# Mutating a minibinder against a SnoaL-like domain protein

The target is a SnoaL-like domain protein from Mycobacteriaceae. Its site combines helices, strands and loops, with many hydrophobic side chains and an aspartate available for hydrogen bonding.

Target sequence: MSTPQDNANTVHRYLEFVAKGQPDEIAALYADDATVEDPVGSEVHIGRQAIRGFYGNLENVQSRTEVKTLRALGHEVAFYWTLSIGGDEGGMTMDIISVMTFNDDGRIKSMKAYWTPENITQR

The 67-residue starting binder meets this site with helix 2, helix 3 and the loop between them.

Starting sequence: MSKRVKRRIRRRVERMMRREAPPVKTEEERRKLFLAFAEFMSKFGASTFAILRAFLFYQKLVKEIEQ

A model of the two together, with the target as the first chain:
Amino acid sequence: MSTPQDNANTVHRYLEFVAKGQPDEIAALYADDATVEDPVGSEVHIGRQAIRGFYGNLENVQSRTEVKTLRALGHEVAFYWTLSIGGDEGGMTMDIISVMTFNDDGRIKSMKAYWTPENITQR
Amino acid sequence: MSKRVKRRIRRRVERMMRREAPPVKTEEERRKLFLAFAEFMSKFGASTFAILRAFLFYQKLVKEIEQ
């Protein structure tokens, strides 16, 4: 059974793959029947194939990710993080709260991302 | 394609060619344009990474206008 620390480590690995634009590696972190809802209230992507498609927009895009706050408890990790792309001038940052749940084998069971356009800043 | 559609396309191209008059000259105007675009995309359910990809496309457009 994966521990809260194991799950937190997976979130950090996930964010590294996001920063490097590696959607195949991201999809491999998910369970076969996992779900992604991003943002909350939008279409839910069900299953690893659909989730791989969801992450396809980041393929080969280099970005920066930074965790601001993370709480791992039980089978869930809630984290506040930023996604930045572009240089110091003219770049973009999104401030995102995400919640992931995990199966006993440490694979991601679900991911929900919480943000609205007010959380997007162009530098 | 109807004459109406062809005329709208031609007018859109003409506006792009006249972009030396600067609808987006300042950093503040560029920021407002991108935020309006992001709001539009979010209204139609764009995810985090769709916004990221759209921003890269937006940057290319801004560079073309600034030339």
């Amino acid at each position: 059974m994966s521990t809260p620390q194991d799950n937190a480590n997976t979130v950090h690995r996930y964010l590294e793959f996001v920063a490097k634009g590696q959607p195949d590696e991201i999809a491999a972190l998910y369970a076969d029947d996992a779900t992604v809802e991003d943002p909350v209230g939008s279409e839910v992507h069900i299953g690893r194939q659909a989730i791989r498609g969801f992450y396809g927009n980041l393929e080969n895009v280099q970005s920066r990710t930074e965790v601001k706050t993370l709480r791992a408890l039980g089978h869930e990790v809630a984290f506040y993080w930023t996604l930045s792309i572009g240089g110091d001038e003219g770049g973009m940052t999104m401030d995102i709260i995400s919640v992931m749940t995990f199966n006993d084998d440490g694979r991601i069971k679900s991911m929900k991302a919480y943000w609205t356009p007010e959380n997007i800043t162009q530098r | 394609m109807s004459k109406r559609v062809k005329r709208r396309i031609r007018r859109r191209v003409e506006r792009m060619m006249r972009r030396e008059a600067p609808p987006v000259k300042t950093e503040e105007e560029r920021r407002k344009l991108f935020l309006a675009f992001a709001e539009f995309m979010s209204k139609f359910g764009a995810s985090t990474f769709a916004i990221l990809r759209a921003f890269l496309f937006y940057q290319k457009l801004v560079k073309e206008i600034e030339q």

Every structure here, and every gain, loss or tie in binding, is computed rather than measured. Mutations are always in the binder. Each mutant is built on and compared with the reference, the best design so far.

## 1. R30→K + T48→S

R30 in helix 2 grazes target Q122. T48 in helix 3 hydrogen-bonds to target D38 and W115 and rests against M94. The prediction is that the pair leaves binding about unchanged, so the starting design remains the reference.

K30 stays peripheral. S48 keeps the bonds to target D38 and contacts M94 and W115, though without the W115 bond. Retaining a hydroxyl for the aspartate may be what matters.

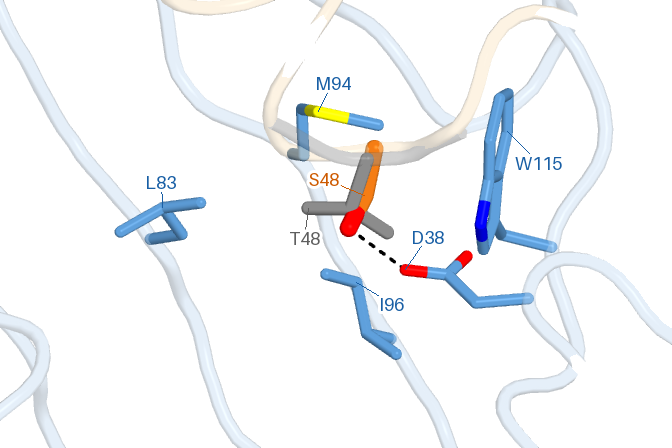
T48→S, with the old side chain gray, the new one orange, and target residues including D38, M94 and W115 blue. Only one of the repeated predictions is pictured each time, with dashes for its possible hydrogen bonds; the text follows the consensus of the predictions, so the two can differ.

## 2. I51→Q + F55→I

In helix 3, I51 touches target M92 and M94, while F55 lies against target I85, G91, M92 and Q122. This mutant is modelled as a poorer binder and is dropped.

No reliable pose emerges. A polar amide beside methionines could be costly, as could losing the aromatic ring, but the effects cannot be separated.

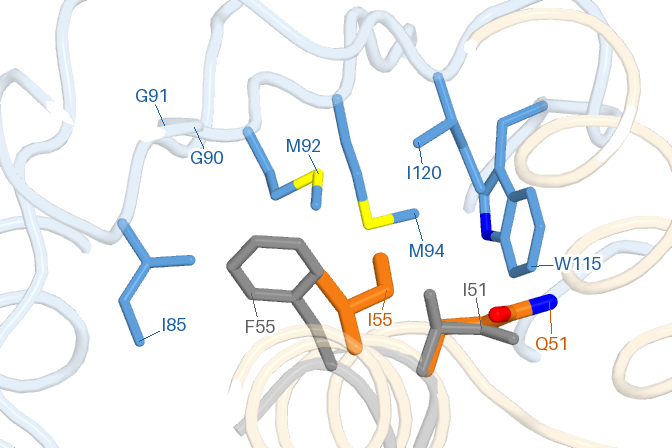
I51→Q and F55→I beside target I85, G91, M92 and M94.

## 3. Q59→M

Q59 in helix 3 hydrogen-bonds to the backbone of target G90. Judged against the reference, the mutant's predicted hold is neither firmer nor looser, and Q59 stays.

Methionine cannot make that bond and only brushes target G90, suggesting that the bond contributes little.

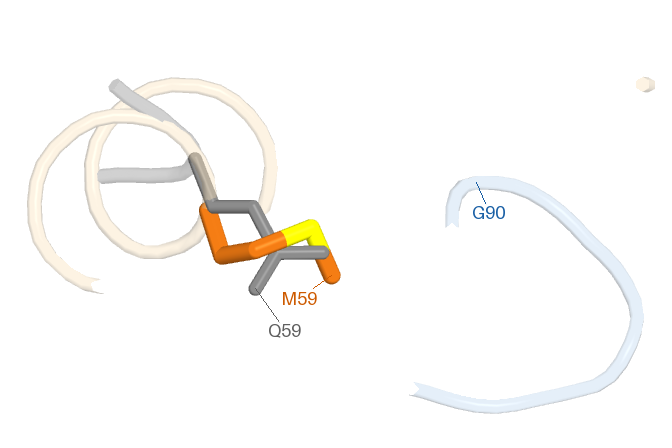
Q59→M next to target G90.

## 4. R31→K

R31 in helix 2 leans on target Q122 and hydrogen-bonds to its backbone. The model reports essentially unaltered binding, and the reference stands.

K31 contacts target Q122 and R123 and bonds to the backbone of R123 instead. One long, positively charged donor apparently substitutes for another.

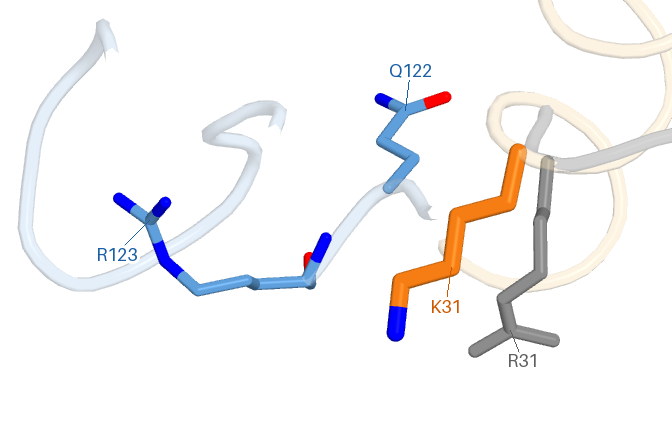
R31→K with target Q122 and R123.

## 5. R31→L + F34→Y

R31 bonds to the backbone of target Q122, and F34, a turn along helix 2, sits against target M92. Predicted binding under these mutations is impaired, and neither is kept.

The pose is uncertain. Leucine has no side-chain donor, and tyrosine brings a hydroxyl to a hydrophobic contact; either might be responsible.

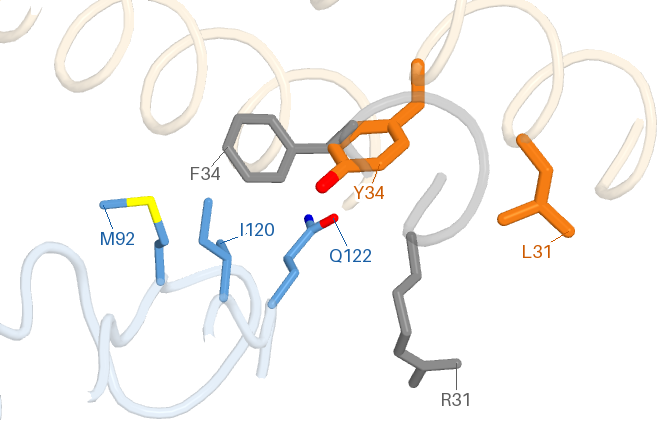
R31→L and F34→Y laid onto the earlier design's pose, near target M92, I120 and Q122.

## 6. A46→W + F55→W

A46, in the binder's loop, lightly touches target P39 and W115. F55 covers target I85, G91, M92 and Q122. The expectation is that the two tryptophans weaken binding, so they are discarded.

The model cannot place this mutant with confidence. Crowding by a bulky indole is plausible at either position.

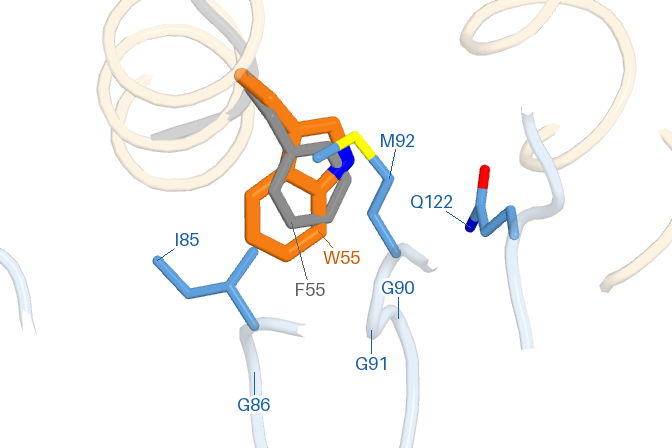
F55→W among target I85, G91, M92 and Q122.

## 7. F49→Q

F49 in helix 3 nestles among target V18, F54, Y55, L58 and L83. The mutant behaves in the model as a compromised binder, and F49 stays.

There is no dependable structure to inspect. Glutamine probably suits this hydrophobic pocket poorly, since burying an amide without hydrogen-bond partners is costly.

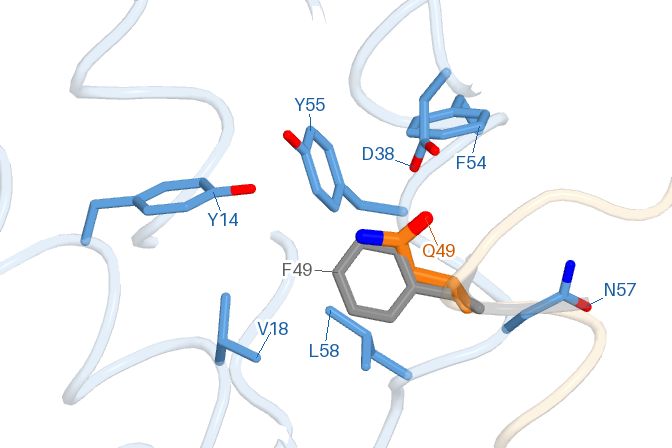
F49→Q with target V18, F54, Y55 and L58.

## 8. F34→P + F49→I

F34 contacts target M92, and F49 occupies the pocket around target F54 and L58. Relative to the reference, the computed hold is looser, and the pair is set aside.

The binding geometry is unresolved. Proline may disrupt helix 2, while isoleucine, although hydrophobic, may fill the pocket less well than a ring.

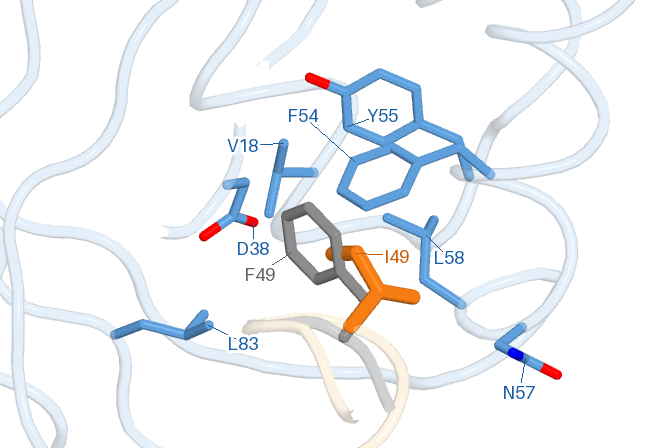
F49→I with target V18, F54, Y55, L58 and L83.

## 9. R31→S + F49→I

R31 reaches the backbone of target Q122, while F49 meets target V18, F54 and their pocket neighbours. The model returns impaired binding, leaving the reference in place.

Again no trustworthy pose results. The recurrence of F49→I suggests that shape matters in the pocket, but it is not tested alone, and serine's short reach could also contribute.

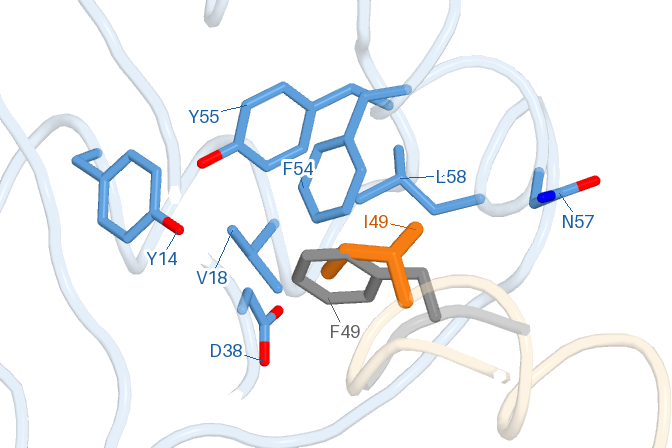
F49→I near target Y14, V18, F54, Y55 and L58.

## 10. S47→Y

S47, in the loop before helix 3, tucks against target D38 and F54. Binding with tyrosine here is predicted to suffer, so serine stays.

The new contacts cannot be assigned. A large ring may not fit so close to target D38, where binder T48 makes its hydrogen bonds.

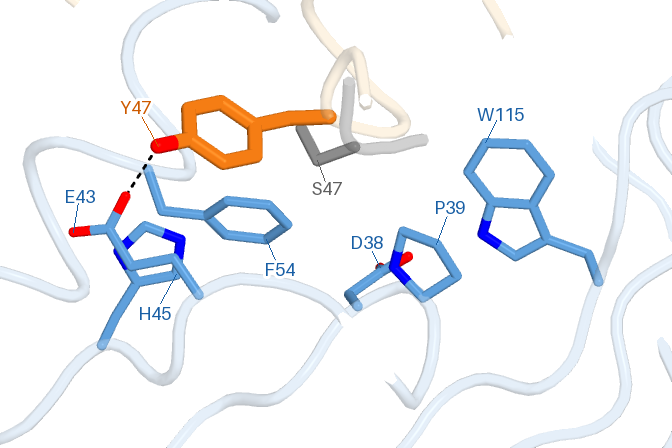
S47→Y beside target D38, P39, F54 and W115.

## 11. S2→N + Q59→M

S2, near the binder's N-terminus, has no lasting contact with the target; Q59 bonds to the backbone of target G90. The estimate is that binding stays about the same, and neither mutation is adopted.

N2 is likewise unengaged, and M59 skims target G90. As in mutant 3, the bond looks dispensable.

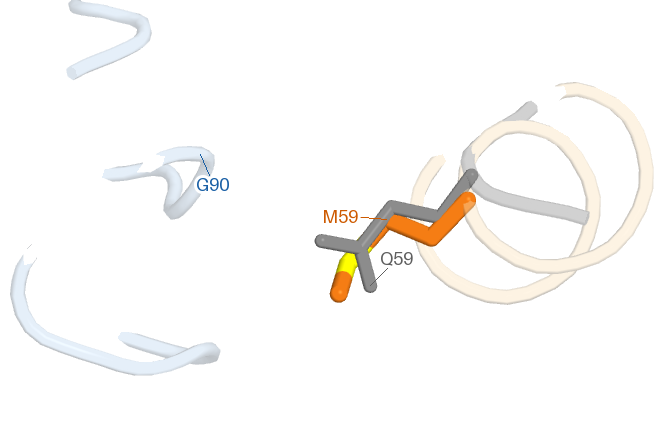
Q59→M alongside target G90.

## 12. L35→M

L35 in helix 2 only just reaches target I120. The mutant is modelled as an improved binder and becomes the reference.

M35 now settles against target I120. Its longer, unbranched side chain probably reaches this hydrophobic strand residue more easily than leucine does.

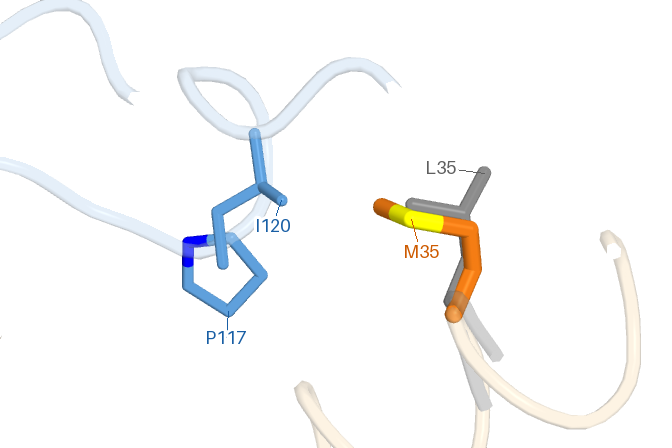
L35→M with target P117 and I120.

## 13. S47→L

The loop residue S47 sits against target D38 and F54. Compared with the new reference, the mutant's predicted hold is far looser, and it is rejected.

No convincing pose is found. With both leucine and tyrosine disfavored, this position seems to need a small residue, whether for clearance or for the loop's shape.

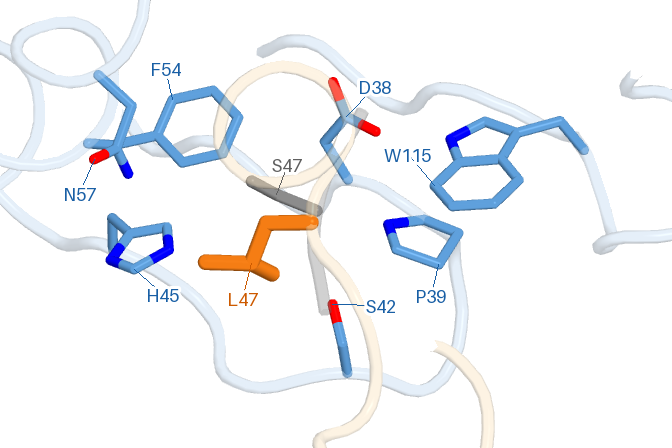
S47→L near target D38, P39, F54 and W115.

## 14. S42→F + F55→Y

Binder S42 in helix 2 touches target P117, and binder F55 contacts target I85, G91, M92 and Q122. The model reports greatly improved binding, and both mutations join M35 in the reference.

F42 spreads over target P39, W115, T116 and P117, where prolines and tryptophan offer good surfaces for an aromatic ring. Binder Y55 keeps the old ring's contacts and adds a hydrogen bond to the backbone of target G91. Elsewhere, the backbone of R31 bonds to target Q122, M35 reaches target P117, and Q59 loses its bond to target G90. Both mutations plausibly help, but their shares are unknown.

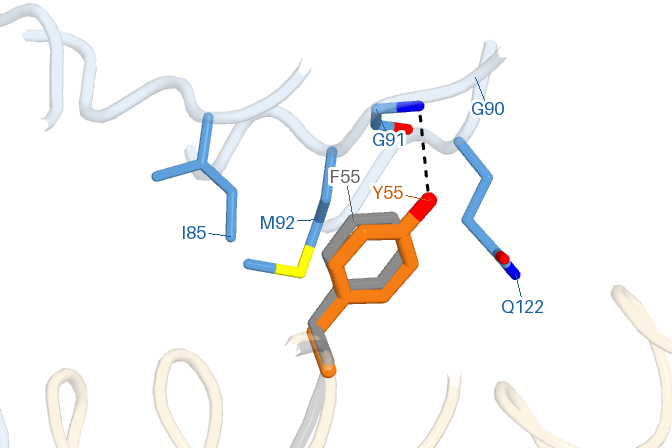
F55→Y with target I85, G90, G91, M92 and Q122.

## 15. T48→S

In this reference, T48 bonds to target D38 and W115 and touches M94 and I96. Computed binding under the mutation is preserved, and threonine stays.

S48 retains the backbone and side-chain bonds to target D38 and lies against M94 and W115. The W115 bond and I96 contact disappear, as does binder L52's contact with target V61. As in mutant 1, the methyl group appears optional while the aspartate remains engaged.

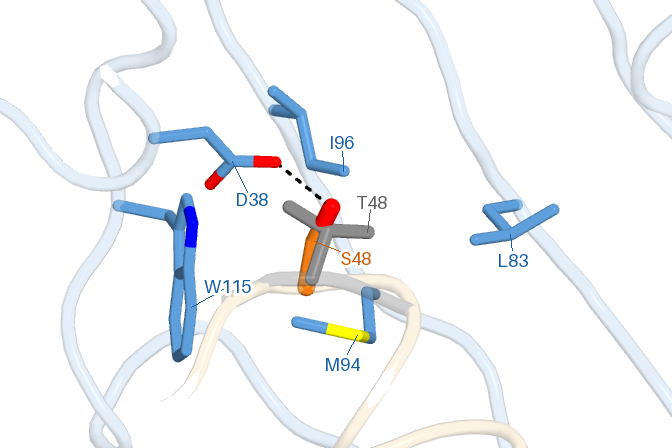
T48→S among target D38, M94, I96 and W115.

## 16. F34→S

F34 now rests on target M92 and Q122. The mutant behaves in the model as a severely compromised binder and is dropped.

S34 hydrogen-bonds to target Q122, but both this position and binder I51 lose contact with target M92. Binder F49 gains a contact with target N57. The new interactions apparently cannot replace hydrophobic packing around the methionine.

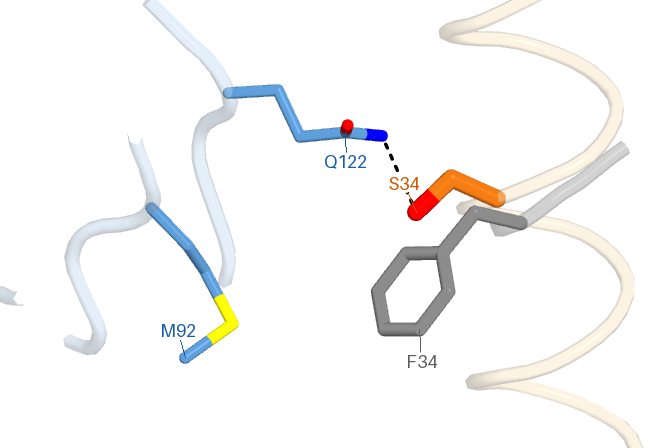
F34→S beside target M92 and Q122.

## 17. R31→K + L56→V

R31 touches target Q122, bonds to it through its own backbone, and also bonds to the backbone of target R123. L56 in helix 3 contacts target V61 and I85. Judged against the reference, the predicted hold is firmer, and both mutations are carried forward.

K31 keeps the interactions with target Q122 but lacks the R123 bond. V56 retains only target V61, and F34 loses contact with target Q122. These losses do not explain the gain. R31→K alone is neutral in mutant 4, which hints at valine, but that comparison uses a different reference.

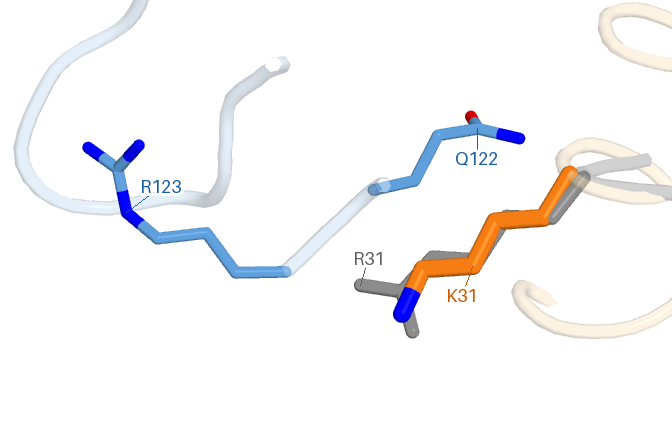
R31→K near target Q122 and R123.

## 18. K43→N

K43 in helix 2 makes no persistent contact with the target. The model indicates essentially unaltered binding, so the mutation is not kept.

N43 is also unengaged, which probably explains the tolerance. Binder F34 regains its contact with target Q122 without evident benefit.

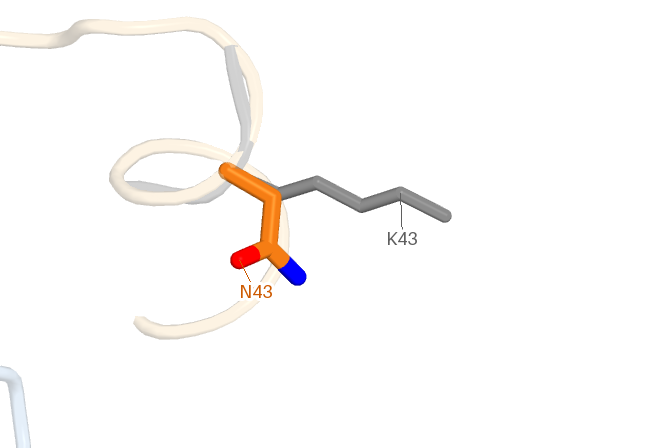
K43→N, with no target residue close enough to be drawn.

## The final design

Mutant 17 is the best design overall, carrying R31→K + L35→M + S42→F + F55→Y + L56→V. Its predicted binding is far better than that of the starting design, and its interface is modelled with confidence.

Final sequence: MSKRVKRRIRRRVERMMRREAPPVKTEEERKKLFMAFAEFMFKFGASTFAILRAYVFYQKLVKEIEQ

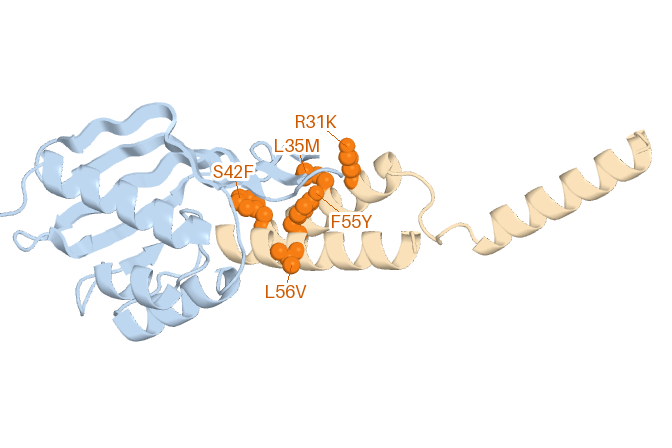
The whole final complex, with the target pale blue, the binder pale orange, and side chains that differ from the start as orange spheres.

## What this target wants from a binder

The predictions favor a hydrophobic helix 3 face, with phenylalanine at binder position 49 in the pocket of target V18, F54, Y55, L58 and L83. Binder I51, L52 and V56 extend that face, though none is tested alone. Just before it, the models prefer a small residue at 47 and accept threonine or serine at 48 to hydrogen-bond with target D38.

On helix 2, they favor phenylalanine at 34 against target M92, methionine at 35 against target I120, and lysine or arginine at 31 beside target Q122. The largest predicted gain pairs phenylalanine at 42, over target P39, W115 and P117, with tyrosine at 55, bonded to the backbone of target G91. Binder positions 2, 30, 43 and 59 tolerate the substitutions tried.

The predictions argue against bulk at binder position 47 and against trading the rings at 34 or 49 for smaller polar side chains. Proline at 34, tryptophan at 46 or 55, isoleucine at 49 or 55, glutamine at 51, tyrosine at 34, and leucine or serine at 31 also warrant caution, although each appears only in disfavored pairs.